# Nanobody recognition of a PQQ-binding-like beta-propeller repeat protein

The target, a PQQ-binding-like beta-propeller repeat protein from Gemmatimonadaceae: MARSRISNVIYVGVGSHVVAIQASSGEELWRTKLKNSSFVTVSLEGDALYAGAGGEVFCLEPTSGQILWHNKLKGLGLGIVAFTGSSVSAAQAAAMAAQAAATTAATV

The starting nanobody, numbered sequentially along its chain: QVQLQESGGGLEQPGGSLRLSCATSGVTFSINREGWYRQAPGKQRELVATFTSNGNTNYADFVEGRFTISRDNAKNTVYLQMNGLRPEDTAVYYCHAIRFGRGGTEVYDYWGQGTQVTVSS

Structure prediction before any mutation:
Amino acid sequence: MARSRISNVIYVGVGSHVVAIQASSGEELWRTKLKNSSFVTVSLEGDALYAGAGGEVFCLEPTSGQILWHNKLKGLGLGIVAFTGSSVSAAQAAAMAAQAAATTAATV
Amino acid sequence: QVQLQESGGGLEQPGGSLRLSCATSGVTFSINREGWYRQAPGKQRELVATFTSNGNTNYADFVEGRFTISRDNAKNTVYLQMNGLRPEDTAVYYCHAIRFGRGGTEVYDYWGQGTQVTVSS
Repeated sequence: MARSRISNVIYVGVGSHVVAIQASSGEELWRTKLKNSSFVTVSLEGDALYAGAGGEVFCLEPTSGQILWHNKLKGLGLGIVAFTGSSVSAAQAAAMAAQAAATTAATV
Repeated sequence: QVQLQESGGGLEQPGGSLRLSCATSGVTFSINREGWYRQAPGKQRELVATFTSNGNTNYADFVEGRFTISRDNAKNTVYLQMNGLRPEDTAVYYCHAIRFGRGGTEVYDYWGQGTQVTVSS
């Protein structure tokens, strides 16, 4: 009988990616690149994993990181996408705004 | 009931090649990540290579391009092609598989019993 081990999964948003991590080992399970953004928000809702990056929303399959759908939310800018039941601190919002401004200036 | 069966280990000369195989059985749902670990006597088990269901691969730095992980989906078999073998590659090589539980909140990992690779000095 093969011995299985159960571990929780951590989903994080960082560096334009969503990353799934095995909690017991810290090992990366998968990563998915989204829109270029220093800040990626994530929310696991039931069987669906949602991510916000650069004012756009993505839905990912939690077990593979496959993007199931993507909504650009045209016309709403590049801000933080906040999901219900979570919050983004004022410091995080300010950091994201400053980063976005710096990125735009660098690409002149 | 998930079973992982390694094969392909053995004795080889420096610079030689081996191909390890890991057949997976007893699974009613997809395996999400597969990989190879190795453990030499007196050392901790260490990652060699991984393959994820989305096609990404990852290799430990010591592999230095010498090993290749691949999968034959028709045979439910994962391979580790080992070229340019060195005496320090001598270890027991373990097949490892991870599947996600329902809803993506948990993972289950499974280990094979290991296959010995010996590279003469």

All structures and binding outcomes described here were predicted by computation, and none has been measured.

## The CDR3 strand and its neighbours

Trial 1 combined S53G in CDR2 with V107I in CDR3, and ranked worse than its parent, the starting design. S53 had made no steady contact, whereas V107 had paired its backbone with the target's S7 and rested against the target's S7, V9 and Q22. The variant could not be placed reliably, so its contacts offered no explanation.

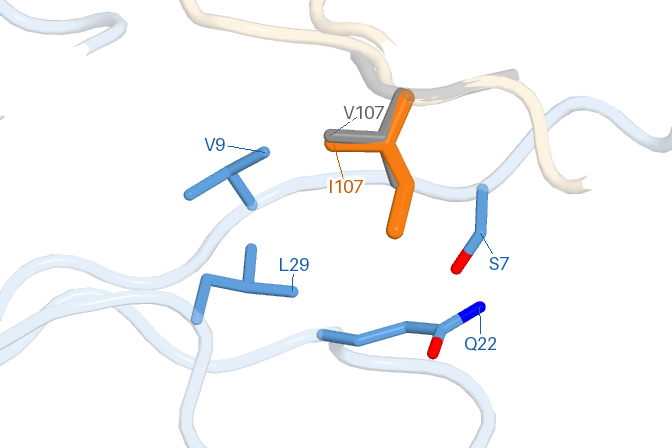
V107I beside the target's S7, V9, Q22 and L29, with the old side chain gray, the new one orange and target residues blue. Each close-up shows one of several predicted models, with close polar atoms joined by dashes; the text goes by what most predictions agree on, which may be fewer bonds.

In trial 2, T52I and N56S in CDR2 accompanied V107A, and predicted binding was reduced. T52 had only grazed the target's L29, and N56 had no regular partner. Alanine would cover less of the target's V9 than valine did, but the modelled complex was too uncertain to confirm this.

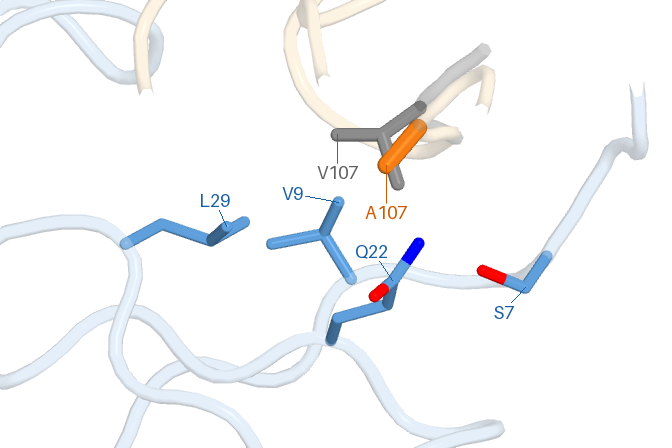
V107A with the target's S7, V9, Q22 and L29.

Trial 3 paired G104I with V107I, both in CDR3, and computed binding went down. The backbone of G104 had formed a hydrogen bond with the target's Y11. No dependable arrangement emerged, leaving it unclear whether either isoleucine could be accommodated.

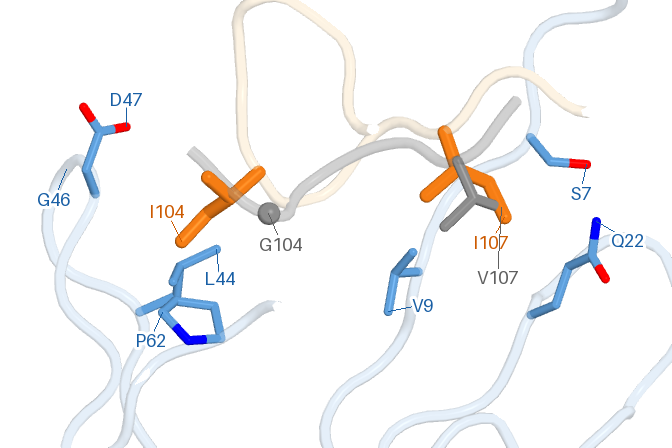
G104I and V107I among the target's S7, V9, Q22, L44, D47 and P62.

Trial 4 introduced T52V and G104Y, which together were predicted to improve binding. Y104 kept the backbone bond to the target's Y11 and laid its ring against the target's L44, D47, P62 and T63. V52 reached the target's W30, although the binder's F100 lost touch with it. Covering surface that glycine had left bare probably contributed, but neither change was tested alone. This design became the parent.

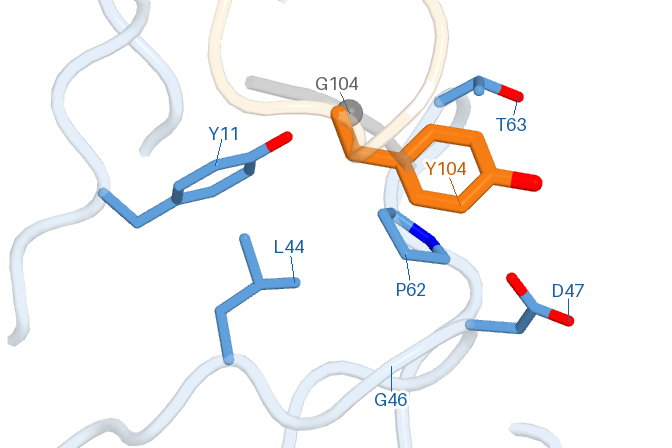
G104Y with the target's Y11, L44, D47, P62 and T63.

With S53W, Y104M and V107T, trial 5 ranked far worse. It put a bulky ring where S53 had skimmed the target's T63 and S64, exchanged the Y104 ring for a flexible chain, and made position 107 more polar. The binder had no credible placement, so the cause remained open.

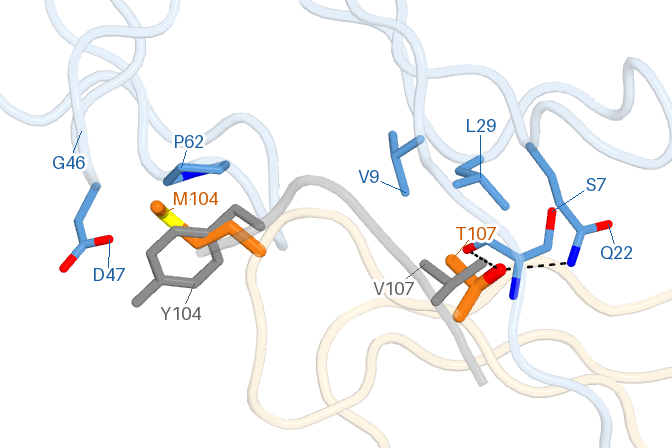
Y104M and V107T near the target's S7, V9, Q22, D47 and P62.

## Polar and nonpolar contacts along CDR3

Trial 6 made D109T and Y110D near the end of CDR3, leaving predicted binding essentially unchanged. T109 preserved backbone pairing with the target's R5 but gave up the salt bridge to it. D110 formed a hydrogen bond with the target's S4, where tyrosine had simply rested. Either the salt bridge mattered little or the new bond compensated for it.

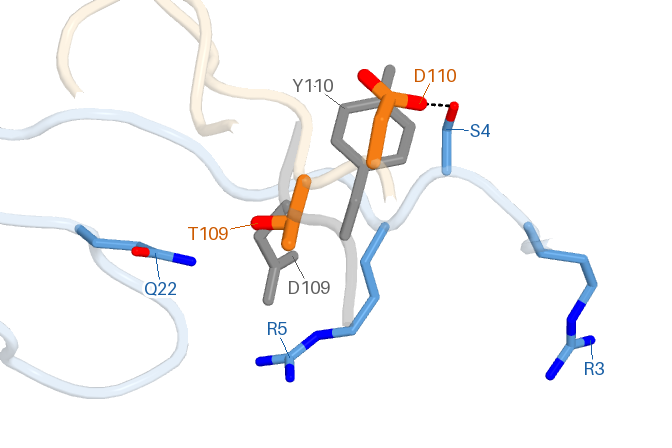
D109T and Y110D beside the target's R3, S4, R5 and Q22.

The changes in trial 7, F100R, Y104I and V107T, were expected to hurt binding greatly. F100 had lain against the target's V9, L29 and T63, a largely nonpolar surface that would offer arginine's charge little compensation. That was only one possible cause, since two other contact residues changed and the complex could not be modelled with confidence.

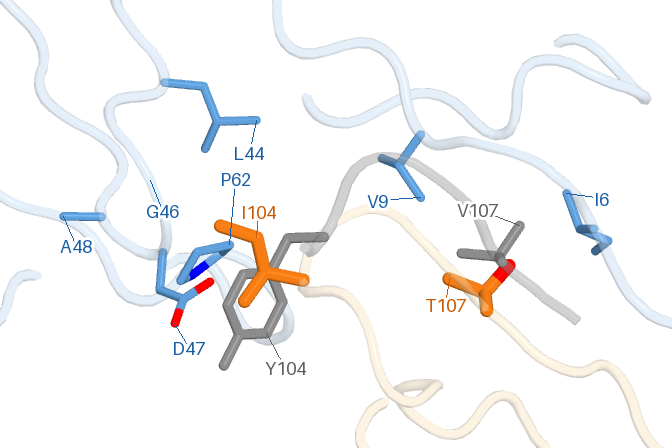
Y104I and V107T with the target's I6, V9, L44, D47 and P62.

Trial 8 joined R33Y in CDR1 to T105L and V107T, and ranked worse. Y33 still touched the target's L29 but lost arginine's salt bridge to the target's E27 and its bond to the target's E28 backbone. L105 and T107 kept their backbone pairing, with L105 reaching the target's L44 and T107 adding hydrogen bonds to the target's S7 and Q22. These gains may have been outweighed by the losses at position 33, or by a new proximity between the positive charges of the binder's R45 and the target's R3.

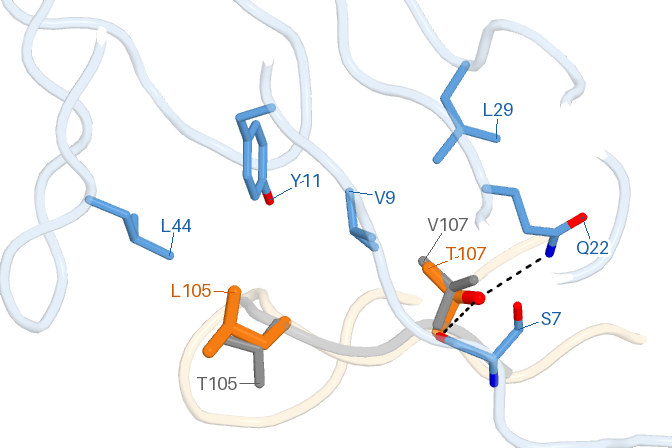
T105L and V107T against the target's S7, V9, Y11, Q22 and L44.

For trial 9, which carried F100W, V107L and D109E, computed binding stayed about level. W100 traded contact with the target's V9 for its W30, and formed hydrogen bonds with the target's Y11 and P62 backbone. L107 reached the target's L29, while E109 kept the salt bridge and added a bond to the target's Q22. Losses elsewhere, including the binder's I98 leaving the target's L29, may have cancelled these gains.

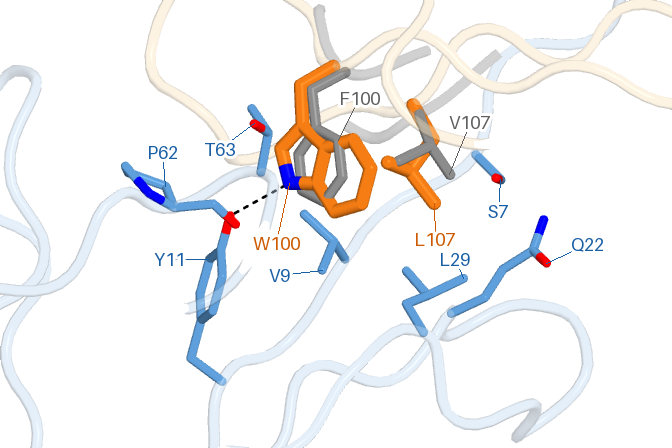
F100W and V107L with the target's V9, Y11, Q22, L29, P62 and T63.

Trial 10 tested E106L with V107L and ranked about the same as the parent. Position 106 shifted its contact from the target's I6 to its N8. L107 kept valine's contacts and extended to the target's L29. Making this stretch more hydrophobic brought no evident advantage.

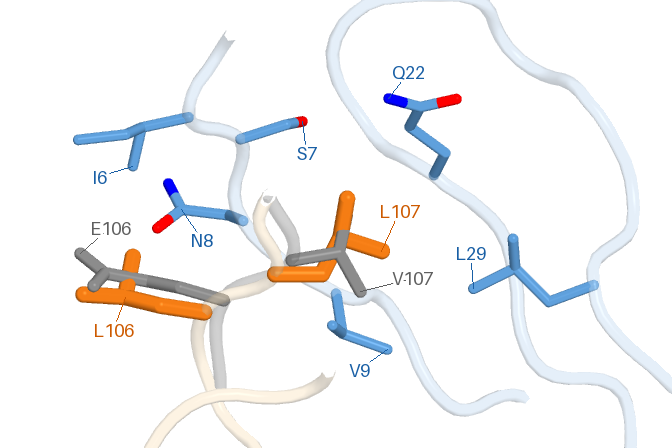
E106L and V107L along the target's I6, S7, N8, V9, Q22 and L29.

Y104V and Y108I, in trial 11, were predicted to impair binding. Like the tyrosine before it, I108 lay against the target's I6. V104 kept its backbone bond and touched the target's L44 and P62, but no longer reached the target's D47 or T63. The binder's N32 also lost its hold on that threonine. Reduced coverage of this patch was the more visible explanation.

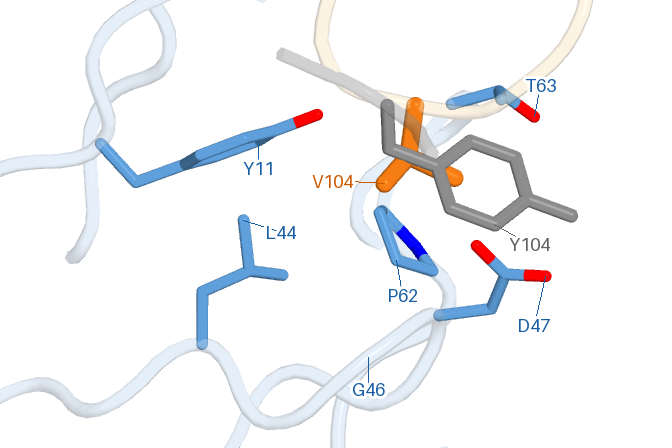
Y104V facing the target's Y11, L44, D47, P62 and T63.

In trial 12, R33H and D109Q lowered computed binding. H33 stayed against the target's L29 and Q109 stayed paired with the backbone of the target's R5, but both salt bridges disappeared, as did the bond to the target's E28 backbone. Since trial 6 had tolerated a neutral residue at 109, the loss of R33 seemed the likelier cause, though it was not isolated.

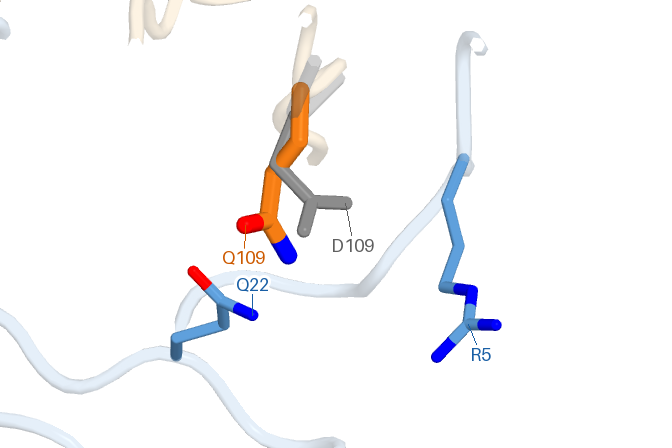
D109Q next to the target's R5 and Q22.

## CDR2 and the aromatic residues of CDR3

Trial 13 combined V52I with Y104G, and predicted binding was reduced. I52 left the target's W30 and only brushed its L29. G104 retained the backbone bond to the target's Y11 but lost all the ring's contacts, and the binder's N54 came away from the target's S64. Undoing the contacts gained in trial 4 supported their value without separating the two positions.

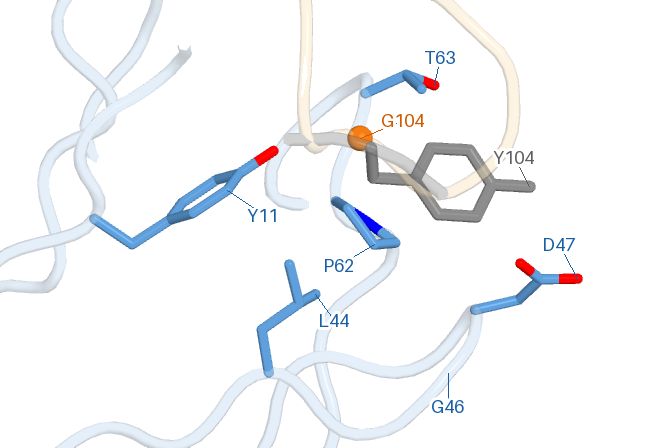
Y104G with the target's Y11, L44, D47, P62 and T63.

Trial 14, with F100R, Y104F and D109E, ranked far worse and yielded no trustworthy complex. E109 had been tolerated in trial 9, and F104 preserved a ring while dropping its hydroxyl. Suspicion therefore fell mainly on placing arginine against the target's V9 and L29, as in trial 7, although a role for the hydroxyl could not be excluded.

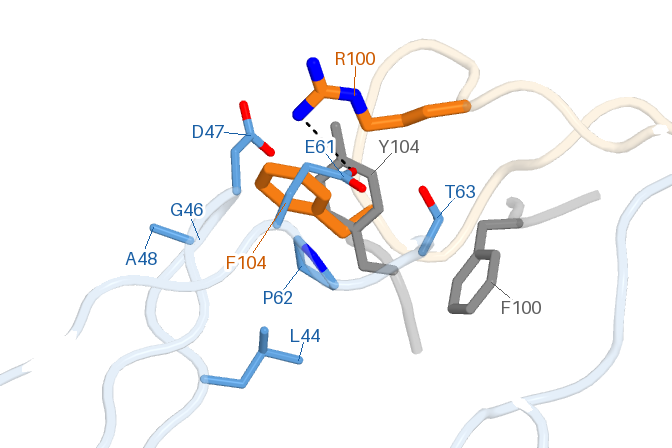
F100R and Y104F near the target's L44, D47, E61, P62 and T63.

Trial 15 brought together F100W and E106L, and computed binding went up. W100 kept phenylalanine's contacts with the target's V9, L29 and T63, added the target's W30, and formed a hydrogen bond with its Y11. Tryptophan's broad ring and NH group plausibly suited this mixed surface. L106 touched both I6 and N8 of the target. Each change had earlier appeared in a neutral trial alongside V107L, so neither could take sole credit. Both passed into the new parent.

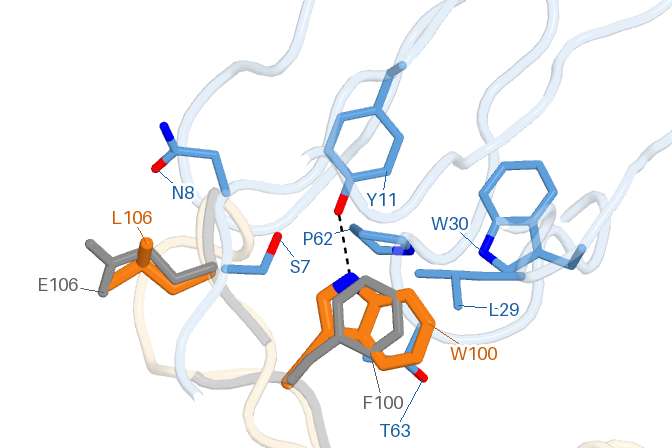
F100W and E106L among the target's N8, Y11, L29, W30, P62 and T63.

V52F, I98M and the reversion L106E made up trial 16, which ranked better. V52 had by then rested against the target's S64, and F52 spanned both that residue and the target's W30. In CDR3, M98 settled against the target's L29, which I98 had scarcely reached in the parent. E106 kept contact with the target's I6 but not its N8. The binder's N54 gained hydrogen bonds to the target's S64 and Q66, while R33 lost its salt bridge. Fuller coverage around the target's L29 and W30 may have outweighed that loss, and this design became the parent.

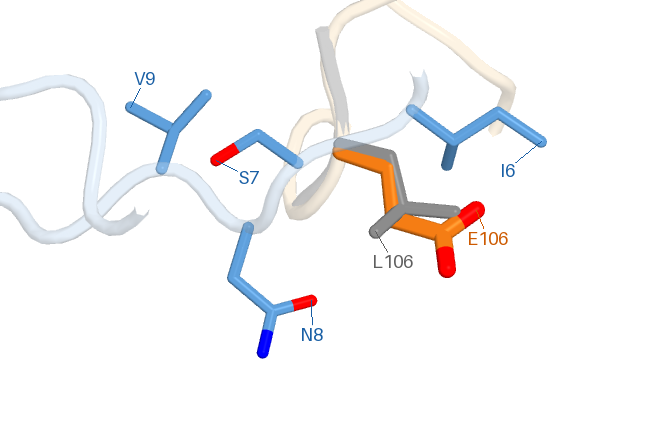
L106E beside the target's I6, S7, N8 and V9.

## The paired strand and the surface beside it

In trial 17, N32H in CDR1, W100F and V107P were predicted to impair binding severely. N32 had touched the target's T63, and phenylalanine could not supply tryptophan's hydrogen bond. Proline lacks a backbone NH and would be expected to disrupt pairing with the target's S7, but the structure was too uncertain to show this.

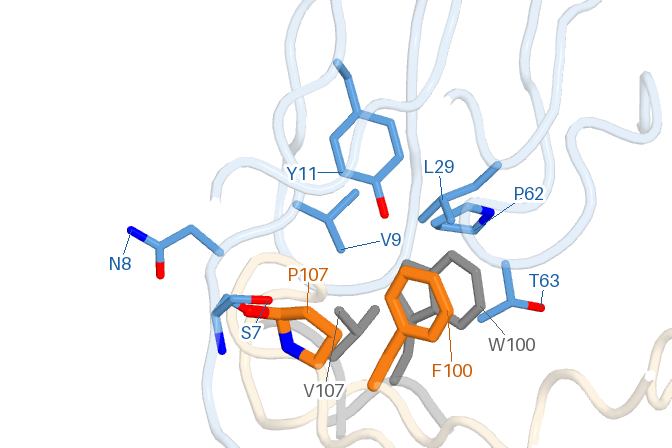
W100F and V107P with the target's S7, V9, Y11, L29 and T63.

Trial 18 made Y104T and Y108L, and computed binding fell sharply. The changes removed the rings that had covered the target's L44 and P62 patch and its I6. No reliable placement was found, though the outcome echoed trial 11, in which the same tyrosines had been replaced.

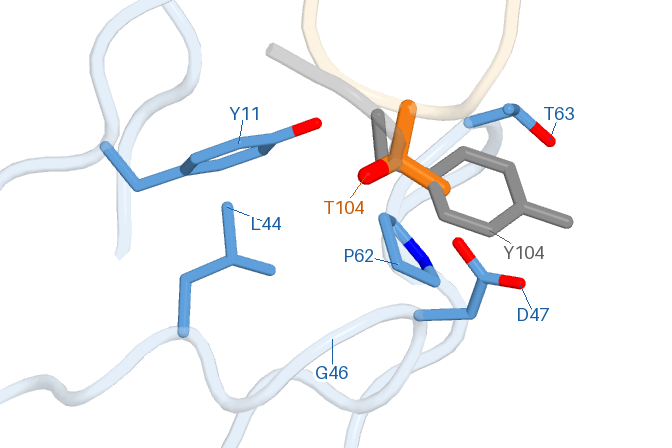
Y104T near the target's Y11, L44, D47, P62 and T63.

Trial 19 paired M98I with V107L and ranked far worse. I98 made only glancing contact with the target's L29. L107 reached that leucine and kept its backbone pairing, but lost side-chain contact with the target's S7. In CDR2, F52 left the target's S64 and N54 lost its bond to the target's Q66, although R33 regained its salt bridge. Leucine at 107 had been tolerated earlier, hinting that M98 mattered in this parent, but the modest contact shifts did not fully explain so large a drop.

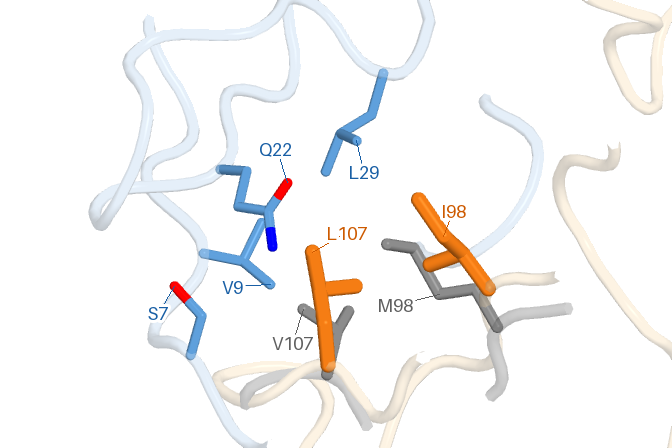
M98I and V107L around the target's S7, V9, Q22 and L29.

## What the target wants from a binder

The best design came from trial 16 and differed from the start by T52F, I98M, F100W and G104Y. It ranked far better than the starting nanobody, with a moderately confident predicted interface.

Its sequence: QVQLQESGGGLEQPGGSLRLSCATSGVTFSINREGWYRQAPGKQRELVATFFSNGNTNYADFVEGRFTISRDNAKNTVYLQMNGLRPEDTAVYYCHAMRWGRGYTEVYDYWGQGTQVTVSS

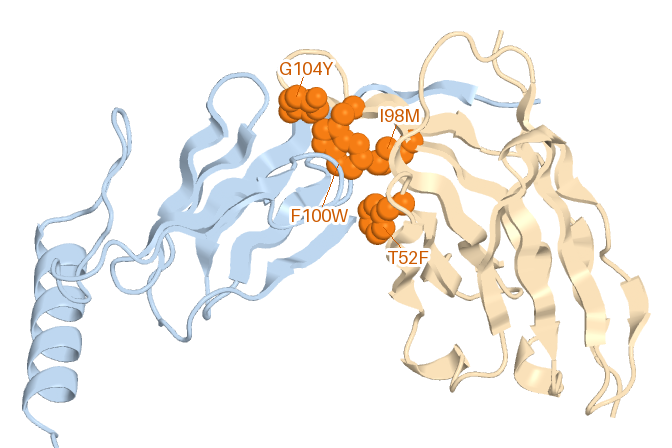
The whole final complex, with the target pale blue, the binder pale orange and side chains that differ from the start as orange spheres.

The predictions favored a CDR3 that paired like a strand, with binder positions 105, 107 and 109 bonded to the backbones of the target's V9, S7 and R5. Valine was the safest choice at 107, since no design that replaced it ranked better than its parent. Positions 106, 109 and 110 appeared more permissive.

Beside that strand, the predictions favored large side chains that covered the target's nonpolar surface. These were tyrosine at 104 over the target's L44 and P62, tryptophan at 100 across its V9, L29 and W30 with a hydrogen bond to its Y11, methionine at 98 against its L29, and phenylalanine at 52 against its W30 and S64. At the rim, the favored design kept Y108 on the target's I6, R33 by its L29, Y37 bonded to its E27, and N54 bonded to its S64 and Q66.

The predictions argued against smaller or non-aromatic residues at 104, arginine at 100, proline at 107 and replacement of R33. Because every change came with others, these preferences remained inferences from combinations.